Scientist: The target is an ABC transporter substrate-binding protein from Gammaproteobacteria.

Target sequence: RKLAQLTGTQPRLAILERRYQEQIKQLKAMVNPPQYSVSVIQANNGKVTVHHSYHALGRVLRDAGFRFPPLIERIPDGQRIDVSSEQLPELDADFVFATWRSDTGGKPQDELQAMEGVMPGWCDFMRACRTGHYILLPREEV

Starting minibinder: MINPAVLLLLIYRLSRQYRRIEKAKDDDDDDDEEEEEKEEEILLALEEEFMKNPSPPPVYFFEDFEKIRR

Co-folded model of the target and the binder:
Amino acid sequence: RKLAQLTGTQPRLAILERRYQEQIKQLKAMVNPPQYSVSVIQANNGKVTVHHSYHALGRVLRDAGFRFPPLIERIPDGQRIDVSSEQLPELDADFVFATWRSDTGGKPQDELQAMEGVMPGWCDFMRACRTGHYILLPREEV
Amino acid sequence: MINPAVLLLLIYRLSRQYRRIEKAKDDDDDDDEEEEEKEEEILLALEEEFMKNPSPPPVYFFEDFEKIRR
Repeated sequence: RKLAQLTGTQPRLAILERRYQEQIKQLKAMVNPPQYSVSVIQANNGKVTVHHSYHALGRVLRDAGFRFPPLIERIPDGQRIDVSSEQLPELDADFVFATWRSDTGGKPQDELQAMEGVMPGWCDFMRACRTGHYILLPREEV
Repeated sequence: MINPAVLLLLIYRLSRQYRRIEKAKDDDDDDDEEEEEKEEEILLALEEEFMKNPSPPPVYFFEDFEKIRR
């Protein structure tokens, strides 16, 4: 039985997994994720890269039960696509998470500048930005 | 509706926890547990502060990560 393996002489992994699941449960109680859509994007070189599930961040959002825009759901598991400014509205969601490269001395504002390079005035065309639901996280840590 | 700043911290903390799980699958446990617990404690304190004093900006930054990590 799976519970016996999780509670026996389990290594640190079992403790960490139990903590993660409890934190997921707490988030679900606070937010009710199935009511909201989310996107994770990486802006660079005049385009936006989107993964089906970006690293730990994408897994967390999917484990929590958030929904994703149809464009993202159509990406094969484990893969990514590049999106031009014309498709940017298809990435909009109730919350948009974007990342900047902190390991090379980058700052969060670099991501905003990269988005201007994709589409000048992009924030006016993304509801997540207009409503204060555009969230910047350090790429190398999520 | 959850405060976006609080959502930022919750998602970041969960992402860090998930990465600790991935690291534990590849490596044996080591002394990093103390550092991980201190990071978790700091993030929980920040979440509590943002619950009391929500930030109003139209775009949310996690600039405080740099302060936590130094």

Colleague: All structures and effects described here are a structural model's predictions, plausible but unverified.

Scientist: What does L7I+Q17L+R20Q do? Binder L7 rests against target F95, F97 and I135. Q17 hydrogen-bonds to the target's L16 backbone, and R20 sits near a like charge, target R19.

Colleague: The modelled interface deteriorates sharply. I7 meets target V31 instead of its old partners, L17 keeps only nonpolar contacts, and Q20 grazes target R12 and L16. The lost packing may outweigh any relief from charge repulsion. We keep the starting design.

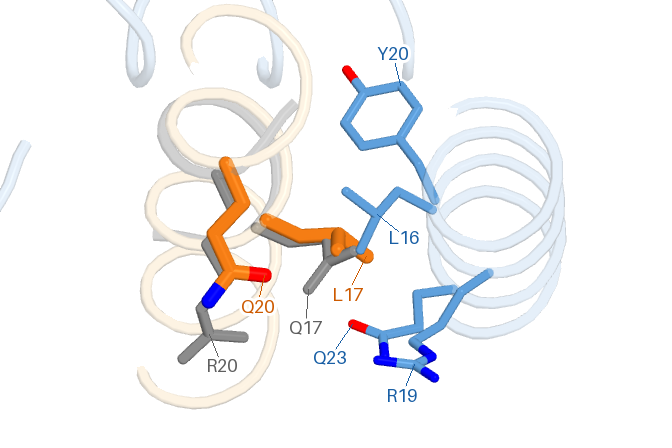
Q17L and R20Q near target L16, R19, Y20 and Q23, with old side chains gray, new ones orange and target residues blue. Only one of the repeated predictions is pictured each time, with dashes for its possible hydrogen bonds; a bond that most other predictions lack is treated as absent in the text.

Scientist: And L8V+R16Q+I21F? Binder L8 touches target I135 and L137, R16 hydrogen-bonds to the target's E141 backbone, and I21 lies against target L16, E17 and Y20.

Colleague: The modelled interface deteriorates greatly. The binder's placement becomes too uncertain to read contacts or blame any one edit.

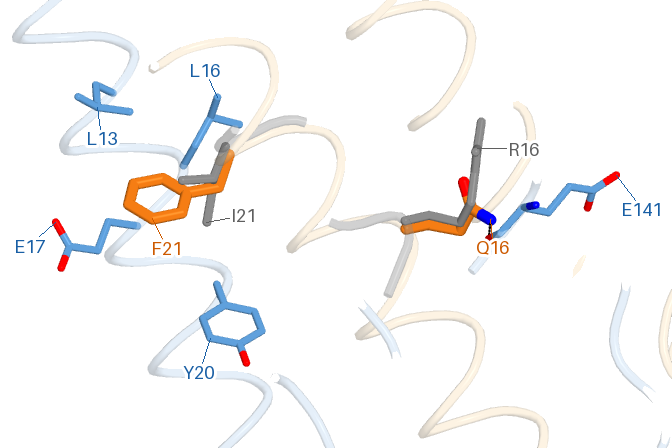
I21F and R16Q with target L13, L16, E17, Y20 and E141.

Scientist: What about L10I+E33Q+R69A? Binder L10 contacts target L27 and M30, while E33 and R69 form salt bridges with target R12 and E141, respectively.

Colleague: The modelled interface holds steady, so the starting design stays. I10 keeps the same hydrophobic partners, Q33 still touches target R12, and A69 has no lasting contact. Both salt bridges seem dispensable, perhaps because other binder residues also engage those charges.

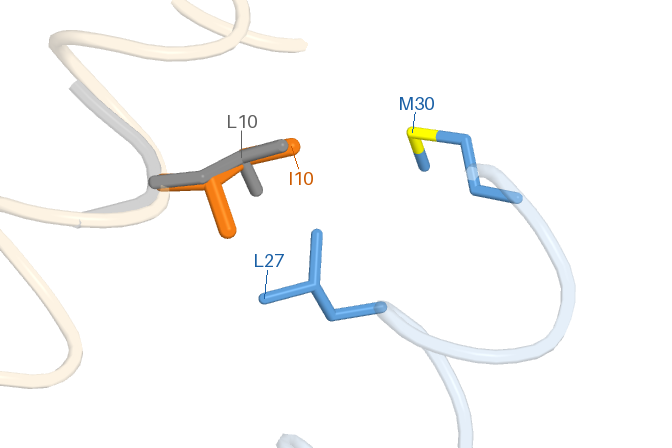
L10I beside target L27 and M30.

Scientist: Next is L7T+L8T, at the leucines covering target F95, F97, I135 and L137.

Colleague: There is little change, and neither edit is kept. T7 touches target V31 and F95, T8 retains I135, and binder I11 gains target F66. This patch apparently tolerates smaller, more polar side chains.

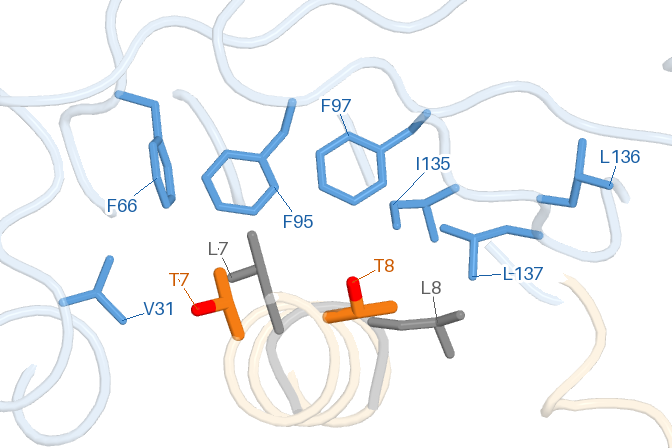
L7T and L8T among target V31, F66, F95, F97 and I135 to L137.

Scientist: How does M1Q+D27G+L43F fare? Binder M1 touches target Y36, F95 and H133; D27 and L43 have no stable target contact.

Colleague: The modelled interface improves, making this the best design so far. Q1 only brushes target Y36, and G27 and F43 make no lasting contact. Elsewhere, binder I2 gains target Y36 and binder D32 pairs with target R12. The benefit may be indirect, and no single edit can claim it.

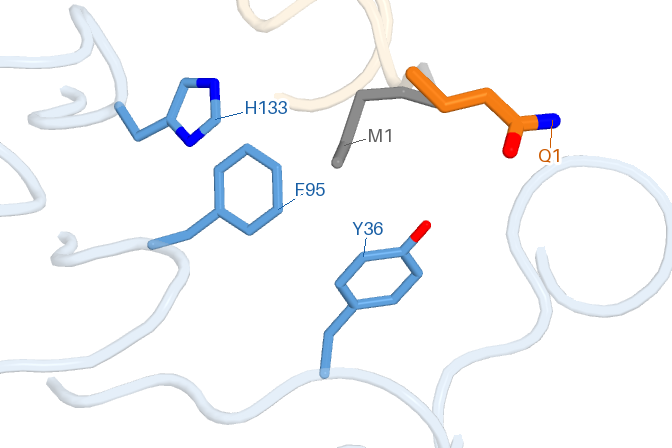
M1Q near target Y36, F95 and H133.

Scientist: Building on that, what of K25A+L44Q? Binder K25 leans on target L13, while L44 has no regular partner.

Colleague: The modelled interface is essentially unchanged, and both edits are dropped. A25 still reaches target L13, suggesting that this contact doesn't need lysine's charge. Q44 finds no partner either.

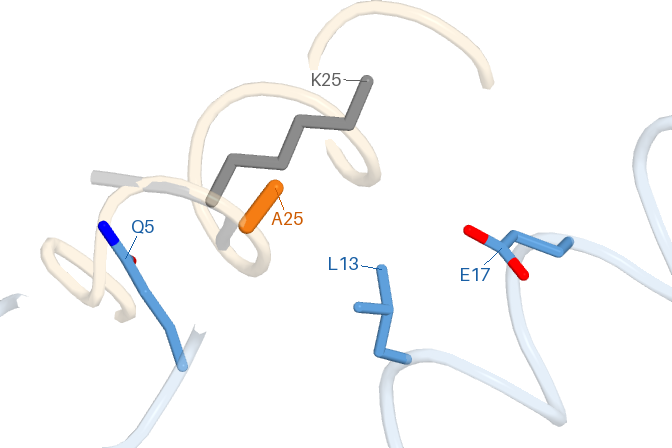
K25A with target Q5, L13 and E17.

Scientist: Then N3P+E47I? Neither binder residue consistently touches the target.

Colleague: This mutant improves the modelled interface and becomes the best design so far. P3 makes no stable contact, I47 grazes target M30, and binder R19 gains a salt bridge and a backbone hydrogen bond with target E141. Proline might stiffen the start of the first helix, and isoleucine may suit methionine better than glutamate does, but their effects aren't separated.

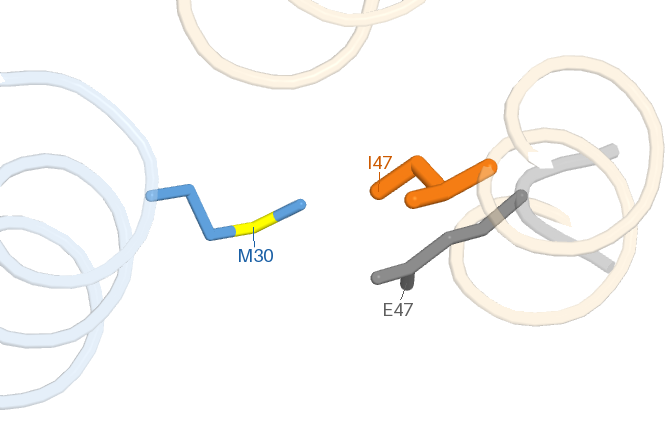
E47I beside target M30.

Scientist: What happens with R13H+P58F? Binder R13 lies against target Q23 and hydrogen-bonds to Q26. P58 skims target Y134.

Colleague: A large deterioration of the modelled interface follows. H13 hydrogen-bonds to target Q23 but loses Q26, and F58 has no lasting contact. Binder Y12 and Q17 also lose their hydrogen bonds to the target. Histidine's shorter reach could matter, as could removing a proline that shapes the loop.

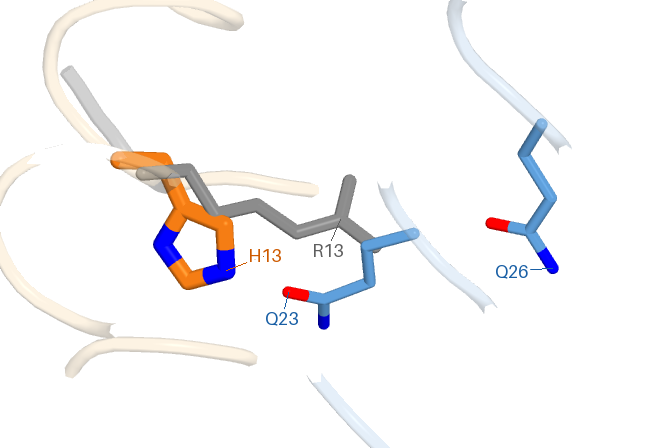
R13H with target Q23 and Q26.

Scientist: And Q17L+Y60E? Binder Q17 bonds to the target's L16 backbone and touches its R19, Y20 and Q23. Y60 just reaches target L136.

Colleague: The modelled interface stays about level, so neither is adopted. L17 lies against target L16, R19 and Y20, while E60 has no stable partner. Leucine's packing may make up for the missing hydrogen bond.

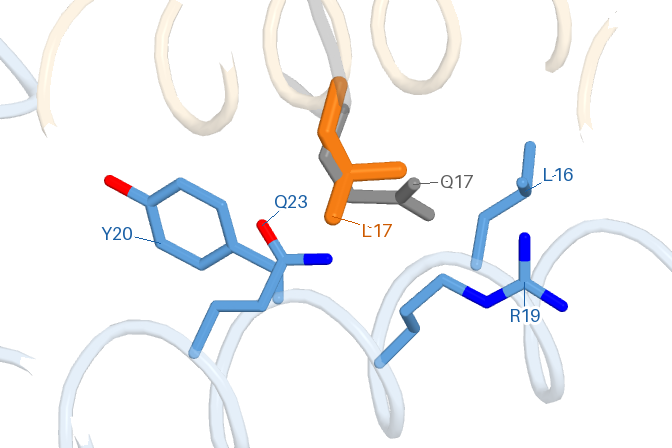
Q17L among target L16, R19, Y20 and Q23.

Scientist: What about L8R+E40N? Binder L8 sits against target I135 and L137, and E40 lightly touches target Q23.

Colleague: The modelled interface improves, giving a new best design so far, with the binder in a shifted position. R8 keeps both hydrophobic partners and adds a hydrogen bond to the target's L136 backbone. N40 touches target R19 and hydrogen-bonds to Q23. Arginine's long chain can probably stand in for leucine while its tip reaches the strand, though either edit could drive the gain.

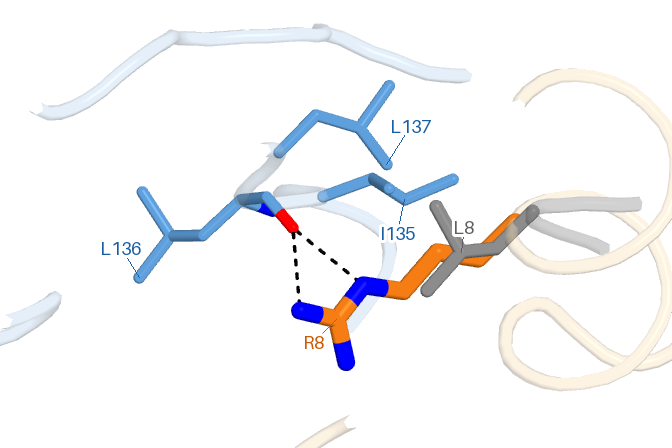
L8R beside target I135, L136 and L137.

Scientist: From there, L44Q+F50Y? Binder L44 now brushes target Q26, and F50 rests on target M30.

Colleague: The modelled interface hardly moves, and we keep neither edit. Q44 hydrogen-bonds to target Q26 and Y50 retains M30, but binder I47 loses M30. The gain and loss may cancel.

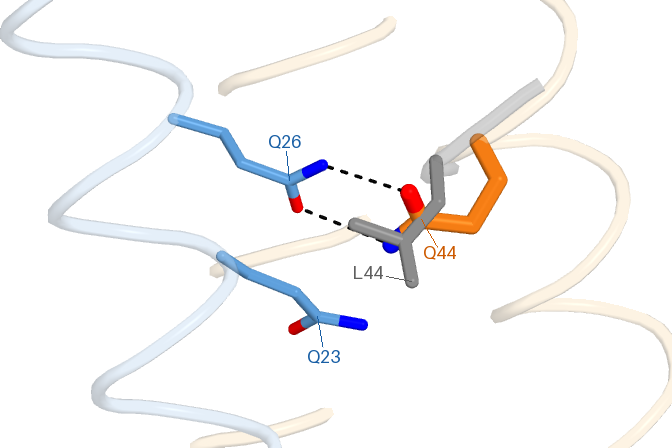
L44Q near target Q23 and Q26.

Scientist: How about K25A+I47V+F50Y? Binder K25 touches target L13, I47 meets target Q26 and M30, and F50 also contacts M30.

Colleague: Here the modelled interface deteriorates. A25 and V47 only graze the target, while Y50 and binder I2 both lose target M30. Thinner coverage of that methionine is a plausible cause. K25A and F50Y each appeared in neutral mutants, which casts suspicion on I47V or the combination.

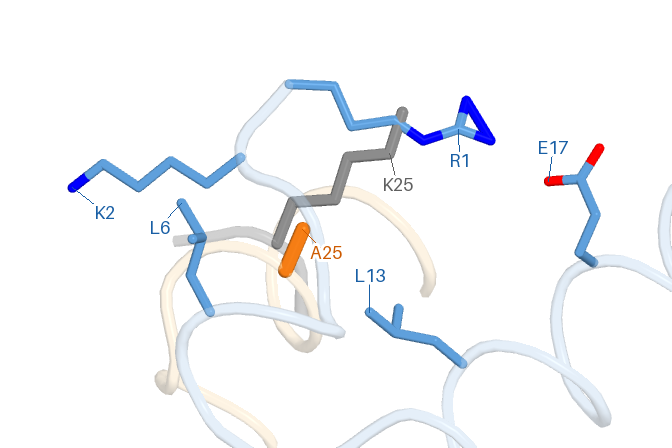
K25A with target R1, K2, L6, L13 and E17.

Scientist: Next, S15A+Q17L+Y18M. Binder S15 touches target V142, Q17 meets target Y20 and the L16 backbone, and Y18 lies against target Y20, A56 and R59.

Colleague: The modelled interface deteriorates with these. A15 adds target A56, L17 trades its hydrogen bond for packing, and M18 keeps tyrosine's partners. Binder R16 loses its salt bridge to target E141. Flexible methionine may fill the site less well than a flat ring, though the contacts don't establish that.

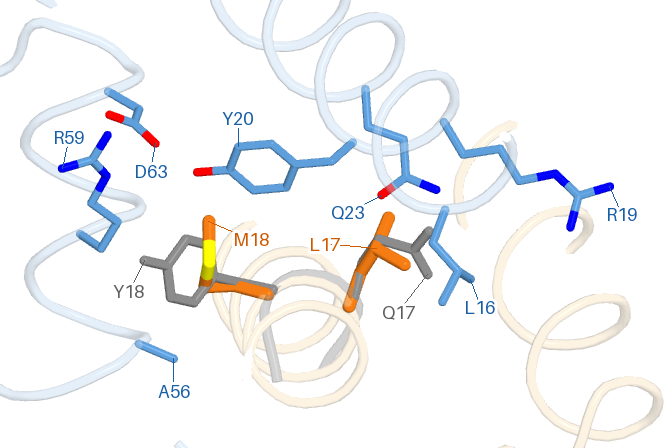
Y18M and Q17L among target L16, R19, Y20, Q23, A56, R59 and D63.

Scientist: What does R19K+E49M do? Binder R19 touches target A56 and V142 and hydrogen-bonds to the E140 backbone. E49 has no regular target contact.

Colleague: It makes the modelled interface deteriorate. Yet K19 preserves those interactions and adds target E141, while M49 stays unengaged. Binder I2, E33 and E36 lose some packing, but the contacts at the edited positions offer no explanation.

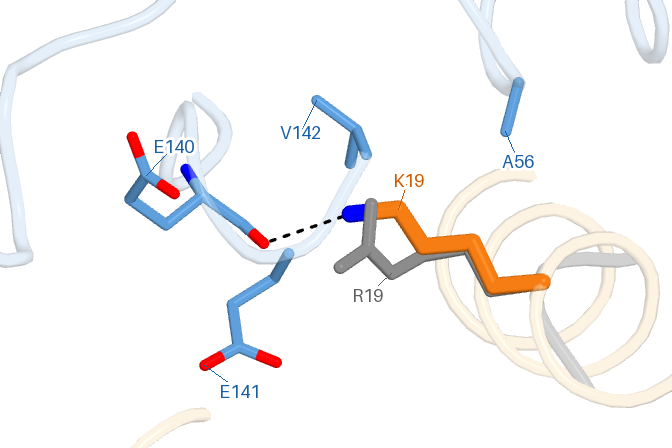
R19K with target A56, E140, E141 and V142.

Scientist: And Q17L+L44Q together? Binder Q17 still meets target Y20 and the L16 backbone, with L44 skimming target Q26.

Colleague: The modelled interface is much the same, so the best design so far stands. L17 touches target R19 and Y20, and Q44 hydrogen-bonds to target Q26. Q17L has now been in two neutral mutants, suggesting that its companions mattered more in those that deteriorated.

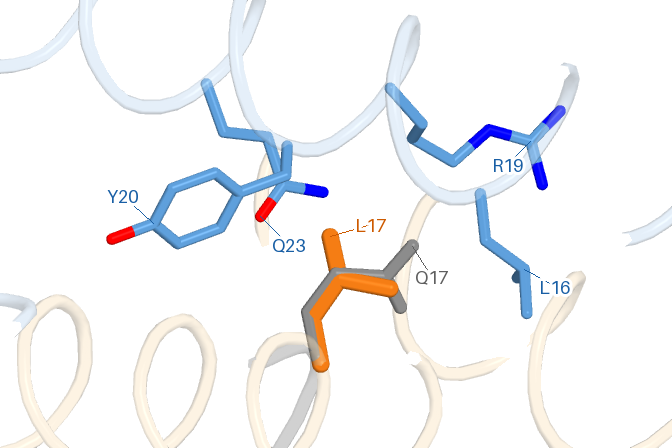
Q17L beside target L16, R19, Y20 and Q23.

Scientist: What of E33S+R69E? Binder E33 lies against target R12, and R69 brushes target S102 and G106.

Colleague: The result is a deterioration of the modelled interface. S33 scarcely reaches target R12, and E69 has no lasting contact. Glutamine and alanine were tolerated at these positions earlier, so charge loss alone is an unlikely cause. Serine may be too short, or the new acid may be unwelcome.

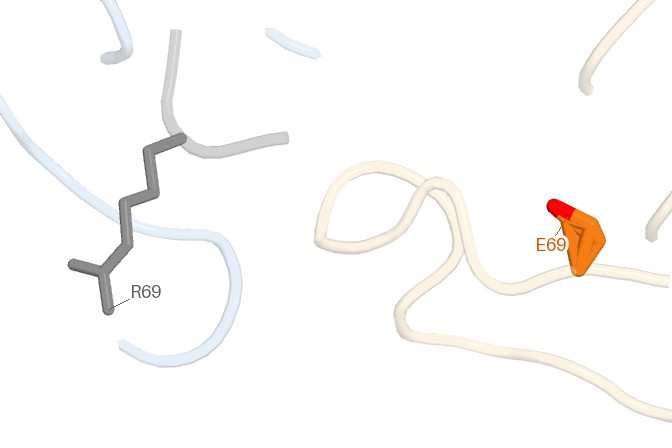
R69E, with the old binder overlaid on the new pose and no target residue close enough to draw.

Scientist: How does Y18I+D31E fare? Binder Y18 contacts target Y20, A56 and R59, while D31 forms a salt bridge with target R12.

Colleague: The modelled interface deteriorates. I18 keeps the same neighbours, but E31 loses the salt bridge despite retaining its charge. Binder R16 loses its bridge to target E141, and binder R19 lets go of target V142 and the E140 backbone. Both replacements of Y18 accompany a decline, hinting that the ring matters, although neither is tested alone.

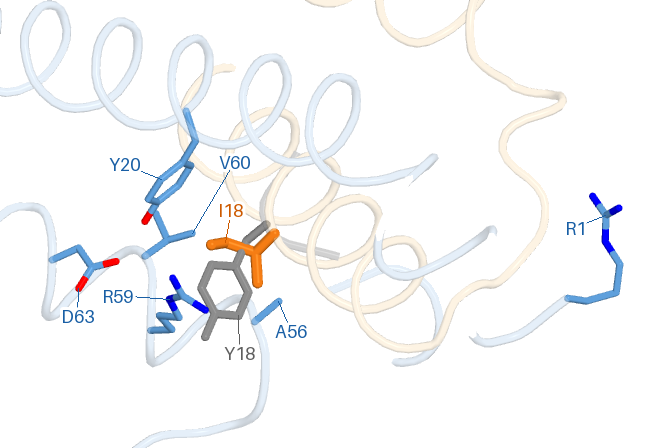
Y18I with target R1, Y20, A56, R59, V60 and D63.

Scientist: Which design is best overall?

Colleague: The one carrying M1Q+N3P+L8R+D27G+E40N+L43F+E47I. Its modelled interface is greatly improved over the start and is confidently predicted.

Final sequence: QIPPAVLRLLIYRLSRQYRRIEKAKDGDDDDDEEEEEKENEIFLALIEEFMKNPSPPPVYFFEDFEKIRR

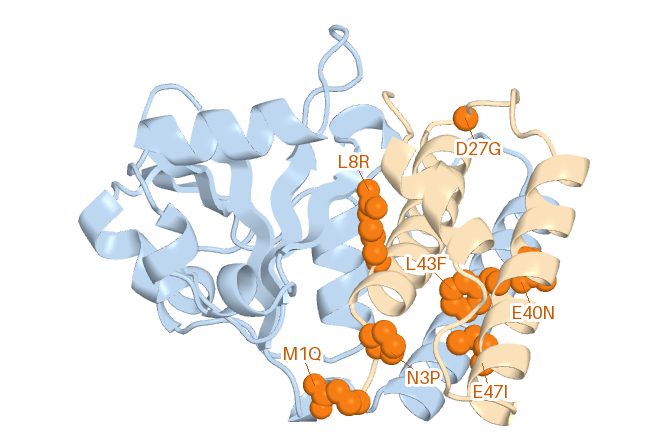
The final complex, with the target pale blue, the binder pale orange and side chains that differ from the start as orange spheres.

Scientist: So what does this target want from a binder?

Colleague: The predictions favor a helix with a hydrophobic face. Binder L7, L10, I11 and L14 cover the surface formed by target Y20, I24, L27, M30, V60, L61, F95 and F97. Farther along, Y18 sits against target Y20, A56 and R59, and I21 against L16 and Y20. Target M30 seems to prefer ample nonpolar cover, supplied also by binder I2, I47, F50 and M51.

Around that core, the predictions favor well-placed polar groups: binder R8 for the target's L136 backbone, N40 for target Q23, and Y12, R16 and R19 for target E140 to V142. Acidic binder D31 and E36 complement target R12.

They argue against shrinking binder positions 33 and 47, replacing Y18, or assuming that swaps such as R19K and D31E are harmless. Most caution attaches to L7I+Q17L+R20Q, L8V+R16Q+I21F and R13H+P58F. Because every mutant combines edits, these preferences remain inferences about individual positions.